Nanobody design against cell wall protein PhiA

The target is cell wall protein PhiA from Aureobasidium.

Target sequence, possibly a single domain: MKTTTIFTALAAALPAFAAPHARSTGDSFGGLAINSGSPIHLSAINANGNSFWLNKKTSSYCPNTTVTSCPDGKYTYFTGGNDTLSLNVEVPGGQRVYVAQDGSLGFTIPHGSVSGSQNVSYTGFNLRDSGIHLQFKGADWIAVPIGSAYKVFAAAAENAPKNGTGFSFRVGSVDATFGAWEYL

Starting nanobody, numbered sequentially: QVQLQESGGGLVQPGGSLRLSCAASGFTISRFAVGWFRQAPGKEREFVAASIERFSITNYADSVKGRFTISTDNAKNTVYLQMNSLNSGDTAVYYCAATDAQLYKLEPGSPYAYWGQGTQVTVSS

A model of the two together, with the target as the first chain:
């Protein structure tokens, strides 16, 4: 007899459709790319430039004139994986993760949404295999080389690139911490 | 300050076993990728095994699969390498190394940021 009382901790300051609030210590996680024998194996999945990358550092912002203690900001942490996905940030308005029309994995600015003229998917993100892998619409991911880094695309997207290296998004749970004030 | 200290090396007969320890200070071992490498005289350093406990990941060089086991004791902030069925090809200085897996890519040959001083393992009849 298993209960899911852990998820009831979201009751206090409910984020509308965004990531859990700062007080939420719910499941937060990082990601590594899994493809044994590939150059991308065990590369961290990092937020940078409103996109996600392998072999590129996380980019983040702390408004150090108005916020006295920001999270480290070196790590990209997610929350969700039950249909929706967000970055685990302190900034009001949150940052949602989406799959763009070209299949790329992106994230919003705080309080932002992608223009209605661009069709993006905010749903279809689900944890699989007892919560150790993240998929989009039941499929894995594609890494496309750009310079010395790789841009992340969802394989299930209609316009997903045909050139690239497939990988599984391996989940690593992280207790009780925001990743950053805001990812850039 | 991150520090790694290996221990448990020594002399052992072929077919024997040893357990190496890598005690860490200055960071939480389960967040980092922790690897074992070895270097025999006159040869290049080679990958042996690595783990990233937070992601439930272990990886082994083909030459040691089934004989060596990497494990972690979080309470002691220590990573172990259990080495069984040792043969003369396992004679080397064994190094523990660590890097923060979530900062960037980790794989055999990836830059590890932190290294121990090494412990000698000698397999001789």
């Amino acid at each position: 007899m298993k209960t899911t009382t852990i998820f009831t901790a979201l009751a206090a300051a409910l984020p509308a459709f965004a990531a859990p609030h700062a007080r939420s210590t719910g499941d937060s996680f990082g990601g590594l790319a899994i493809n044994s024998g590939s150059p991308i194996h065990l590369s961290a999945i990092n937020a940078n430039g409103n996109s996600f990358w392998l072999n590129k550092k996380t980019s983040s912002y702390c408004p150090n004139t108005t916020v006295t203690s920001c999270p480290d900001g070196k790590y990209t942490y997610f929350t969700g994986g039950n249909d929706t996905l967000s970055l685990n940030v302190e900034v009001p308005g949150g940052q949602r993760v989406y799959v763009a029309q070209d299949g790329s994995l992106g994230f919003t600015i705080p309080h932002g949404s992608v223009s209605g003229s661009q069709n993006v998917s905010y749903t279809g993100f689900n944890l699989r295999d007892s919560g150790i892998h993240l998929q989009f619409k039941g499929a894995d991911w594609i890494a496309v080389p750009i310079g010395s880094a790789y841009k992340v695309f969802a394989a299930a997207a209609e316009n997903a690139p045909k050139n690239g290296t497939g990988f599984s998004f391996r989940v690593g749970s992280v207790d009780a911490t925001f990743g950053a004030w805001e990812y850039l | 300050q991150v520090q790694l200290q290996e221990s448990g090396g020594g002399l052992v007969q072929p077919g024997g076993s040893l357990r190496l320890s890598c005690a860490a200070s200055g960071f939480t071992i389960s967040r980092f990728a922790v690897g074992w490498f070895r270097q025999a005289p006159g040869k290049e350093r080679e990958f042996v095994a690595a783990s990233i406990e937070r992601f439930s990941i272990t990886n082994y060089a083909d030459s040691v699969k089934g004989r060596f086991t990497i494990s972690t004791d979080n309470a002691k902030n220590t990573v172990y390498l259990q080495m069984n069925s040792l043969n003369s090809g396992d004679t080397a200085v064994y190094y523990c190394a660590a890097t923060d897996a979530q900062l960037y890519k980790l794989e055999p040959g990836s830059p590890y940021a932190y290294w121990g001083q090494g412990t000698q393992v000698t397999v001789s009849s």

All structures and outcomes here are computed predictions, and none has been tested experimentally.

With R31N in CDR1 and A101I in CDR3 applied, binding to the target is predicted to be enhanced. Asn31 grazes target Tyr75, as the arginine did, while Ile101 trades alanine's light touch on target Leu32 for one on Tyr75 and stays near Ala44. The pose shifts: binder Phe47 settles against target His41 and Leu42, and binder Ile52 against Leu32, while binder Arg54 and Phe55 give up some packing. The gain may come from this reseating, and cannot be assigned to either mutation. This mutant becomes the template.

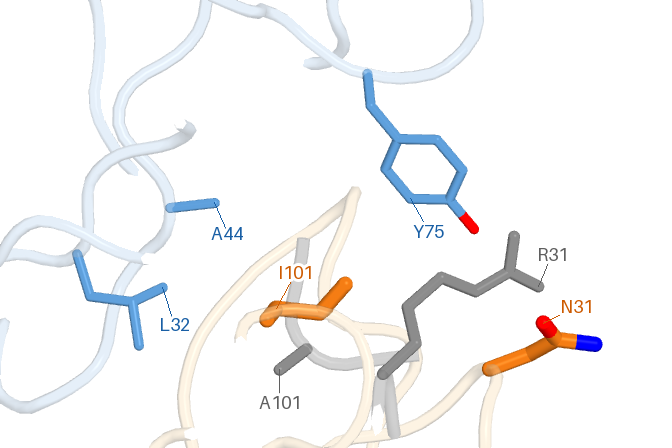
R31N and A101I near target Leu32, Ala44 and Tyr75, with old side chains in gray, new ones in orange and target residues in blue. Each close-up shows one of several predicted models, with close polar atoms joined by dashes; the text counts only contacts that most of the models share.

The short version for I57A and E107D: better predicted binding. In CDR2, Ile57 packs against target Leu32, Arg170 and Gly172, whereas alanine only brushes that area. In CDR3, Asp107 loses glutamate's faint contact with target Pro39. The pose moves again, and binder Asn31 now packs on target Tyr75 and hydrogen bonds to Tyr77. Binder Arg54 regains target Gly172 but loses a hydrogen bond to Tyr75, and binder Phe47 loses its packing. Shorter side chains may let the loops seat better. Both mutations join the template.

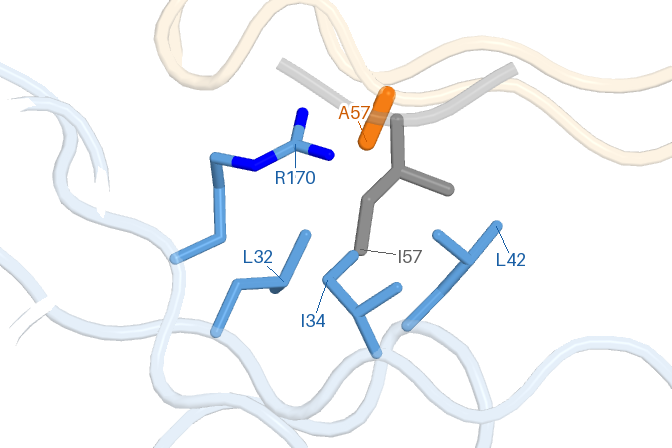
I57A beside target Leu32, Ile34, Leu42 and Arg170, with the old binder laid onto the new pose.

Two changes are made to the binder, I52A and P108E. The predicted outcome for binding is a steep decline, with no reliable pose. Alanine removes most of the hydrophobic CDR2 side chain that rests on target Leu32. Pro108 has no steady target contact, but its ring may hold CDR3 in shape. Either loss could be responsible, and the template stands.

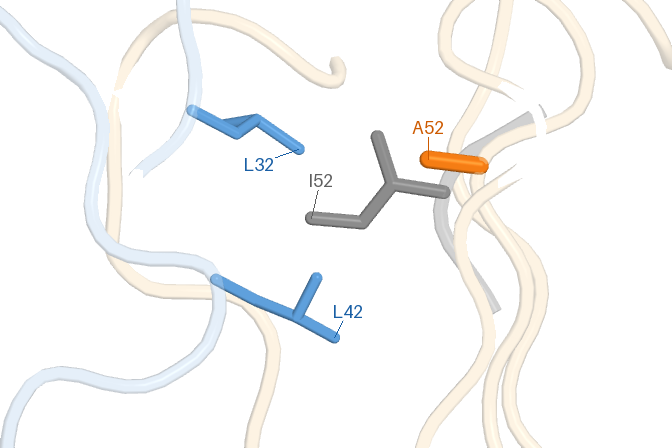
I52A next to target Leu32 and Leu42.

Against this target, D100E with Y112F is predicted to be strongly unfavorable. The template's Asp100, in CDR3, forms a salt bridge with target Lys74 and both hydrogen bonds to and packs on Tyr75, while its Tyr112 makes no lasting contact. The mutant has no dependable pose and is dropped. Glutamate keeps the charge but reaches farther, which may spoil a closely fitted polar site, although the lost hydroxyl at 112 could also matter.

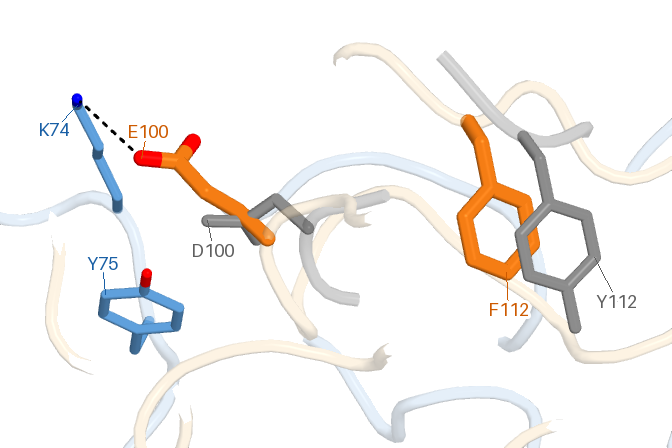
D100E and Y112F, shown with target Lys74 and Tyr75.

With Q102V and Y114F applied in CDR3, binding is expected to be much reduced. Gln102 hydrogen bonds to target Asn46 and Thr58 and packs on Lys74 and Tyr75, and valine retains only the packing. Position 114 stays off the target either way. The pose shifts, and binder Asn31 loses its bond to target Tyr77. Valine's branching close to the backbone may sit awkwardly here, or Phe114 may alter the base of the loop. Neither mutation is kept.

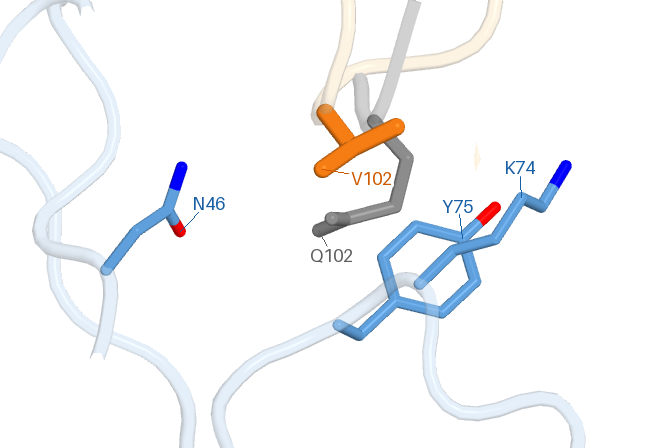
Q102V near target Asn46, Lys74 and Tyr75, with the old binder laid onto the new pose.

The short version for I52W and F55S: far worse modelled binding. In the template, Phe55 of CDR2 lies across two target strand segments, Gly30 to Leu32 and Arg170 to Gly172. Glycines leave a flat, exposed surface that suits an aromatic ring and that serine cannot cover. Tryptophan at 52 may also be too bulky against target Leu32. No credible pose emerges, and the template is unchanged.

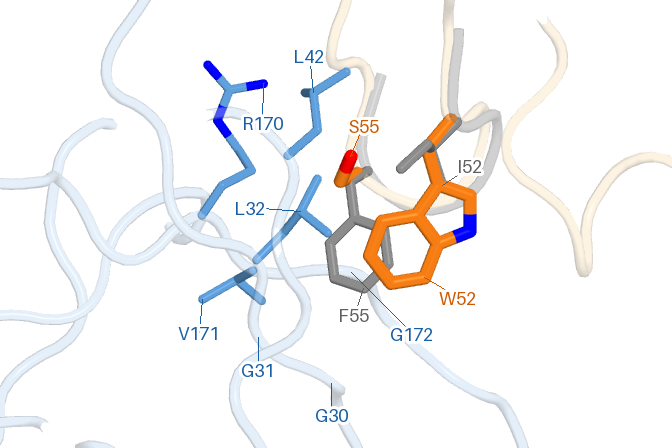
I52W and F55S with target Gly30 to Leu32 and Arg170 to Gly172, the mutant laid onto the earlier pose.

The binder next receives I101W and S110L. The predicted outcome for binding is essentially no change. Trp101 keeps isoleucine's packing on target Tyr75 and extends to Leu32 and Ala44, while position 110 remains out of contact. Binder Lys105 gains packing on target Ser43, but binder Asn31 loses both Tyr75 and Tyr77. There seems to be room for a large ring at 101, with gains and losses perhaps cancelling. The template stays.

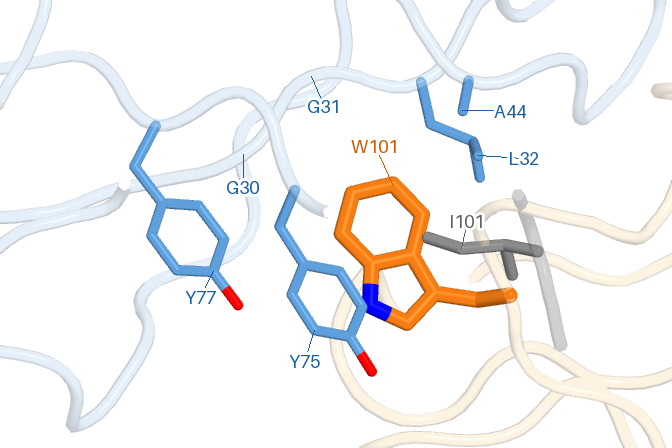
I101W among target Leu32, Ala44, Tyr75 and Tyr77.

N31R with L106F is computed to be highly unfavorable. Restoring arginine at 31 gives up the hydrogen bond to target Tyr77 and leaves only a glancing contact with Tyr75. In CDR3, Leu106 packs along the target loop of Asn55, Lys56 and Lys57, but phenylalanine finds no steady contact. The pose shifts, breaking binder Asp100's salt bridge and binder Thr58's backbone bond to target His41. Losses in all three CDRs plausibly explain the drop, and the pair is discarded.

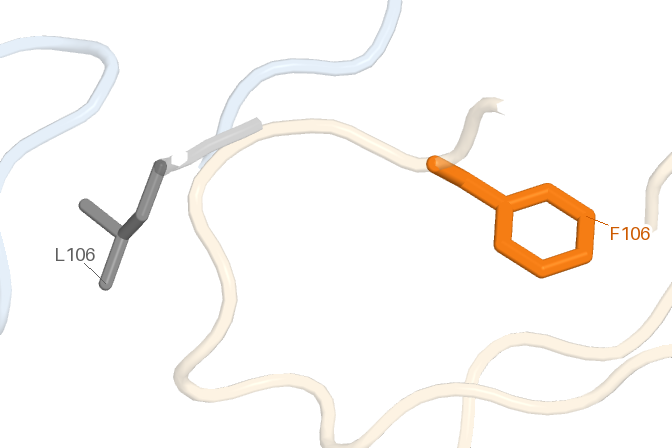
L106F, with the old binder laid onto the new pose and no target residue near enough to draw.

With Q102A and A113D applied, binding is predicted to be enhanced. Ala102 still packs on target Lys74 and Tyr75 without glutamine's hydrogen bonds to Asn46 and Thr58, and CDR3 position 113 has no steady contact before or after. The contacts do not explain the gain. They do suggest that those bonds are dispensable, so their loss alone is unlikely to account for the Q102V mutant's result. Both mutations enter the template.

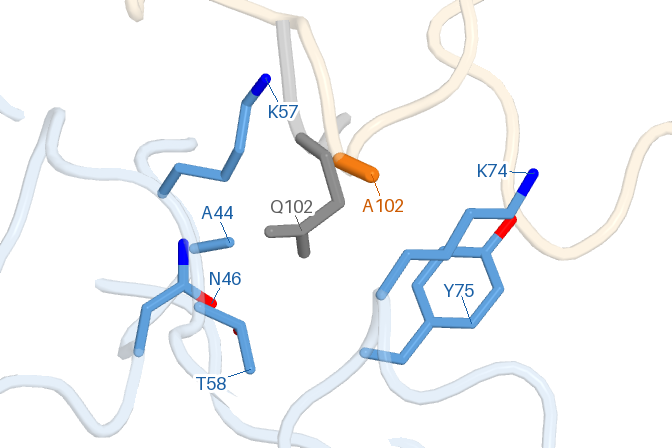
Q102A with target Asn46, Thr58, Lys74 and Tyr75.

The short version for S56A and I101V: binding is predicted to be much weaker, with no trustworthy pose. Ser56, in CDR2, bonds to target Arg170 through its backbone, which alanine could also do, and valine trims just one carbon from the side chain resting on target Tyr75. So large an effect is hard to read from the contacts, though the serine hydroxyl may help shape CDR2. The template is retained.

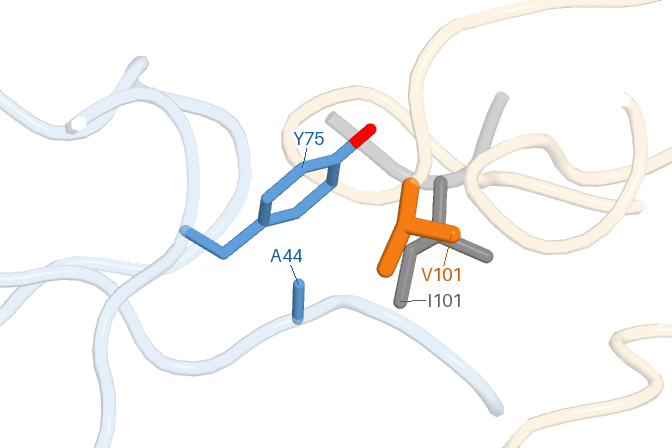
I101V beside target Ala44 and Tyr75.

The next changes are N31Q and D100G. The expected outcome for binding is a severe decline, and the mutant cannot be placed with confidence. Glycine removes the carboxylate that engages target Lys74 and Tyr75 and makes CDR3 more flexible, while glutamine may overshoot asparagine's hydrogen bond to target Tyr77. Both act on the same patch, so their effects cannot be separated. Neither is carried forward.

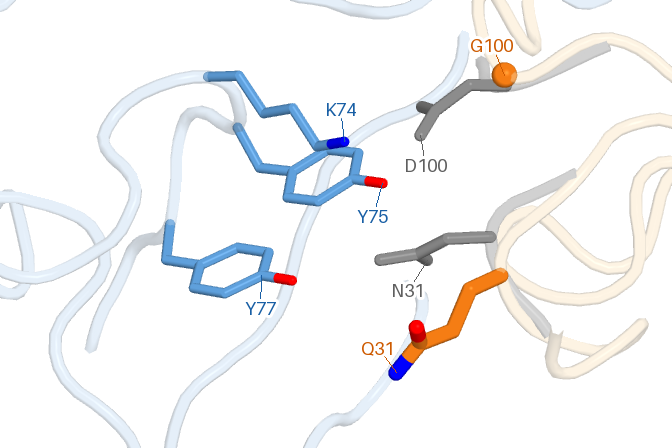
N31Q and D100G with target Lys74, Tyr75 and Tyr77, the mutant laid onto the earlier pose.

For this target, I101T with A102P is modelled as very unfavorable. Thr101 keeps the packing on target Tyr75 and adds a backbone hydrogen bond to it, but Pro102 only skims Ala44 and Tyr75, losing alanine's packing on Lys74. Binder Leu103 picks up target Asn46 and Lys74, while the Asp100 salt bridge and the packing of binder Asn31 and Ile52 disappear. Proline's rigid backbone may bend CDR3 out of register. The template remains.

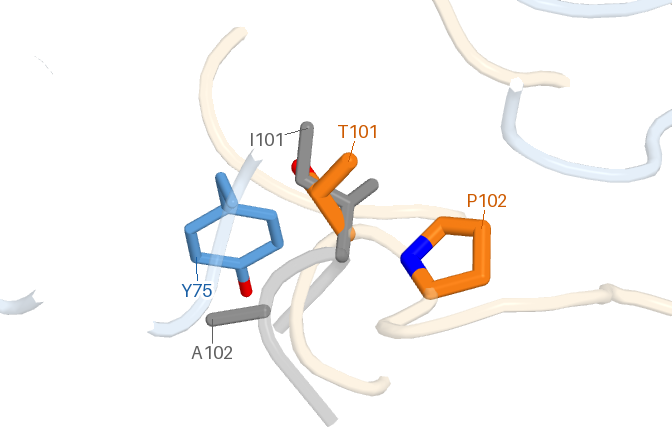
I101T and A102P at target Tyr75, with the old binder laid onto the new pose.

With N31H and S56A applied, computed binding is greatly reduced. His31 reproduces asparagine's contacts with target Tyr75 and Tyr77, and Ala56 keeps the backbone bond to target Arg170, so the contacts offer no explanation. Both mutants carrying S56A fare badly, which hints at a role for the hydroxyl without isolating it. This one is also set aside.

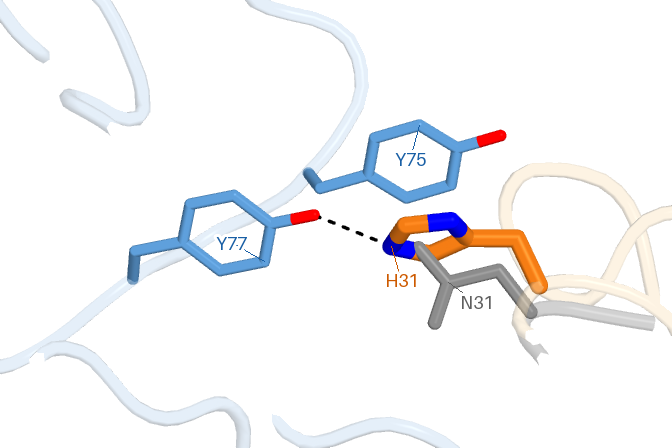
N31H against target Tyr75 and Tyr77.

The short version for I52A and R54S: far poorer predicted binding, without a convincing pose. Arg54, in CDR2, lies along target Gly172 and Val174 and hydrogen bonds to the backbone of Ser173, a reach serine lacks. Alanine again strips away the packing on target Leu32. Shortening both side chains probably leaves CDR2 too little grip on the strands, and the template is kept.

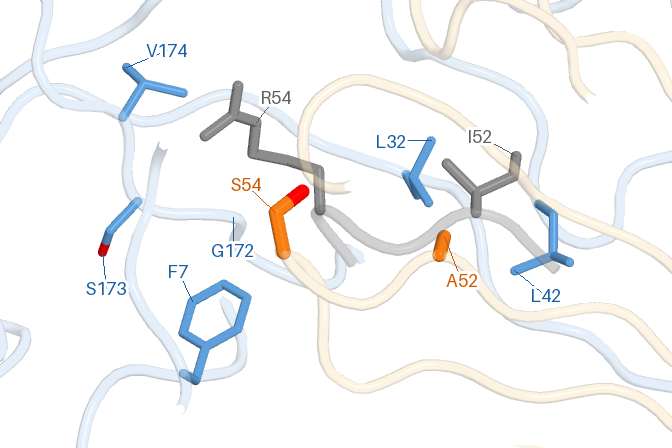
I52A and R54S with target Leu32, Gly172, Ser173 and Val174.

The binder is changed by F55L and L106T. The predicted outcome for binding is a sharp decline, with no settled pose. Leucine at 55 is still hydrophobic but lacks the flat face that covers the target's glycine-rich strands. Threonine at 106 is shorter and more polar than the leucine lying along target Asn55 to Lys57. Either could unsettle the modelled complex, and neither is adopted.

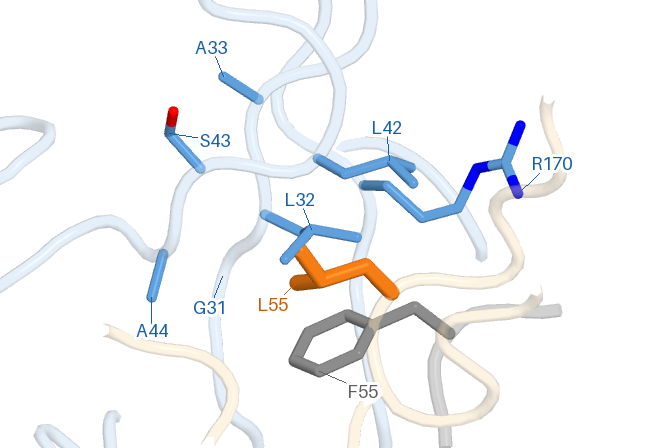
F55L near target Gly31, Leu32 and Arg170, the mutant laid onto the earlier pose.

F55L with S56I is predicted to be markedly unfavorable. Binder Leu106 is intact this time, yet there is still no reliable pose. Besides the loss of the ring at 55, a bulky, branched residue at 56 may distort the stretch of binder backbone that bonds to target Arg170. The template is left as it is.

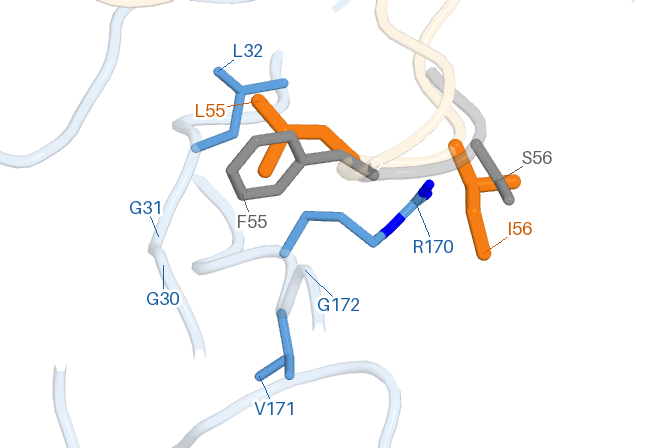
F55L and S56I over target Gly30 to Leu32 and Arg170 to Gly172, the mutant laid onto the earlier pose.

With A57P and A102P applied, binding is predicted to be far weaker, and no firm pose is found. Ala57 lightly touches target Leu32, Ile34, Leu42 and Arg170, and Ala102 packs on Lys74 and Tyr75. Proline removes a backbone hydrogen bond donor and restricts the chain, which may deform both contacting loops. The pair is not kept.

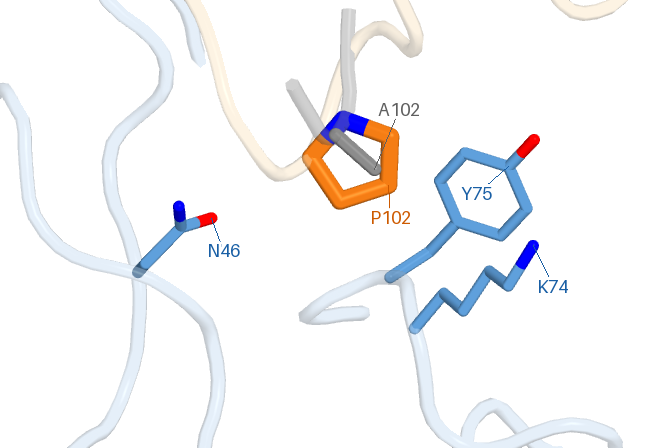
A102P near target Asn46, Lys74 and Tyr75.

The short version for N31M and R54W: binding is expected to be much worse. Met31 packs on target Tyr75 but cannot replace asparagine's bond to Tyr77. Trp54 keeps arginine's contacts, adds packing on target Gly30, Tyr75 and Tyr77, and bonds to the backbone of Gly172. However, binder Lys105 loses its bonds to the backbone of target Pro39 and His41, and binder Leu106 loses Lys56. Extra contact on one side seems to cost CDR3 its hold on the other, and the template stands.

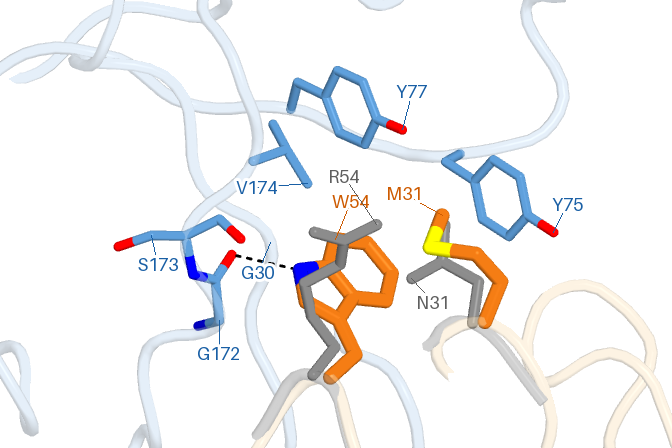
N31M and R54W with target Gly30, Tyr75, Tyr77 and Gly172 to Val174.

The best design carries R31N, I57A, A101I, Q102A, E107D and A113D. It is predicted to bind far better than the starting nanobody, with a confidently modelled interface.

Final sequence: QVQLQESGGGLVQPGGSLRLSCAASGFTISNFAVGWFRQAPGKEREFVAASIERFSATNYADSVKGRFTISTDNAKNTVYLQMNSLNSGDTAVYYCAATDIALYKLDPGSPYDYWGQGTQVTVSS

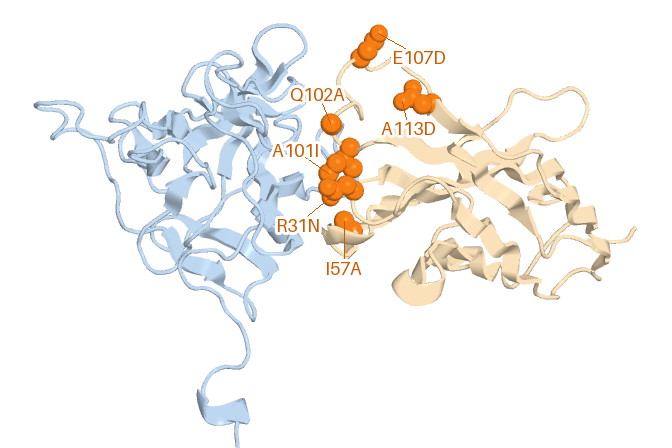
The final complex, with the target in pale blue, the binder in pale orange and side chains that differ from the start as orange spheres.

The predictions favor a binder that covers the target's strands with CDR2 and holds the neighboring loops with CDR1 and CDR3. Since all mutations come in pairs, single-position preferences are inferences. On the strands, the favored arrangement is a flat aromatic Phe55 over target Gly30 to Leu32 and Arg170 to Gly172, a medium-sized hydrophobic Ile52 on Leu32, and a long Arg54 reaching the Ser173 backbone, followed by Ser56 and a small Ala57.

Around target Lys74, Tyr75 and Tyr77, the predictions favor a short acidic Asp100, a short hydrogen-bonding Asn31, a sizeable hydrophobic residue at 101 (isoleucine, with tryptophan apparently tolerated) and a small Ala102. Binder Thr58, Asn59 and Lys105 hold the target's Pro39 to His41 loop, and an aliphatic Leu106 lies along Asn55 to Lys57. The predictions argue against removing the ring at 55, resizing 52, 54 or 100, replacing Ser56, placing proline at 57 or 102, and adding bulk that gains local contacts while loosening the rest of the interface.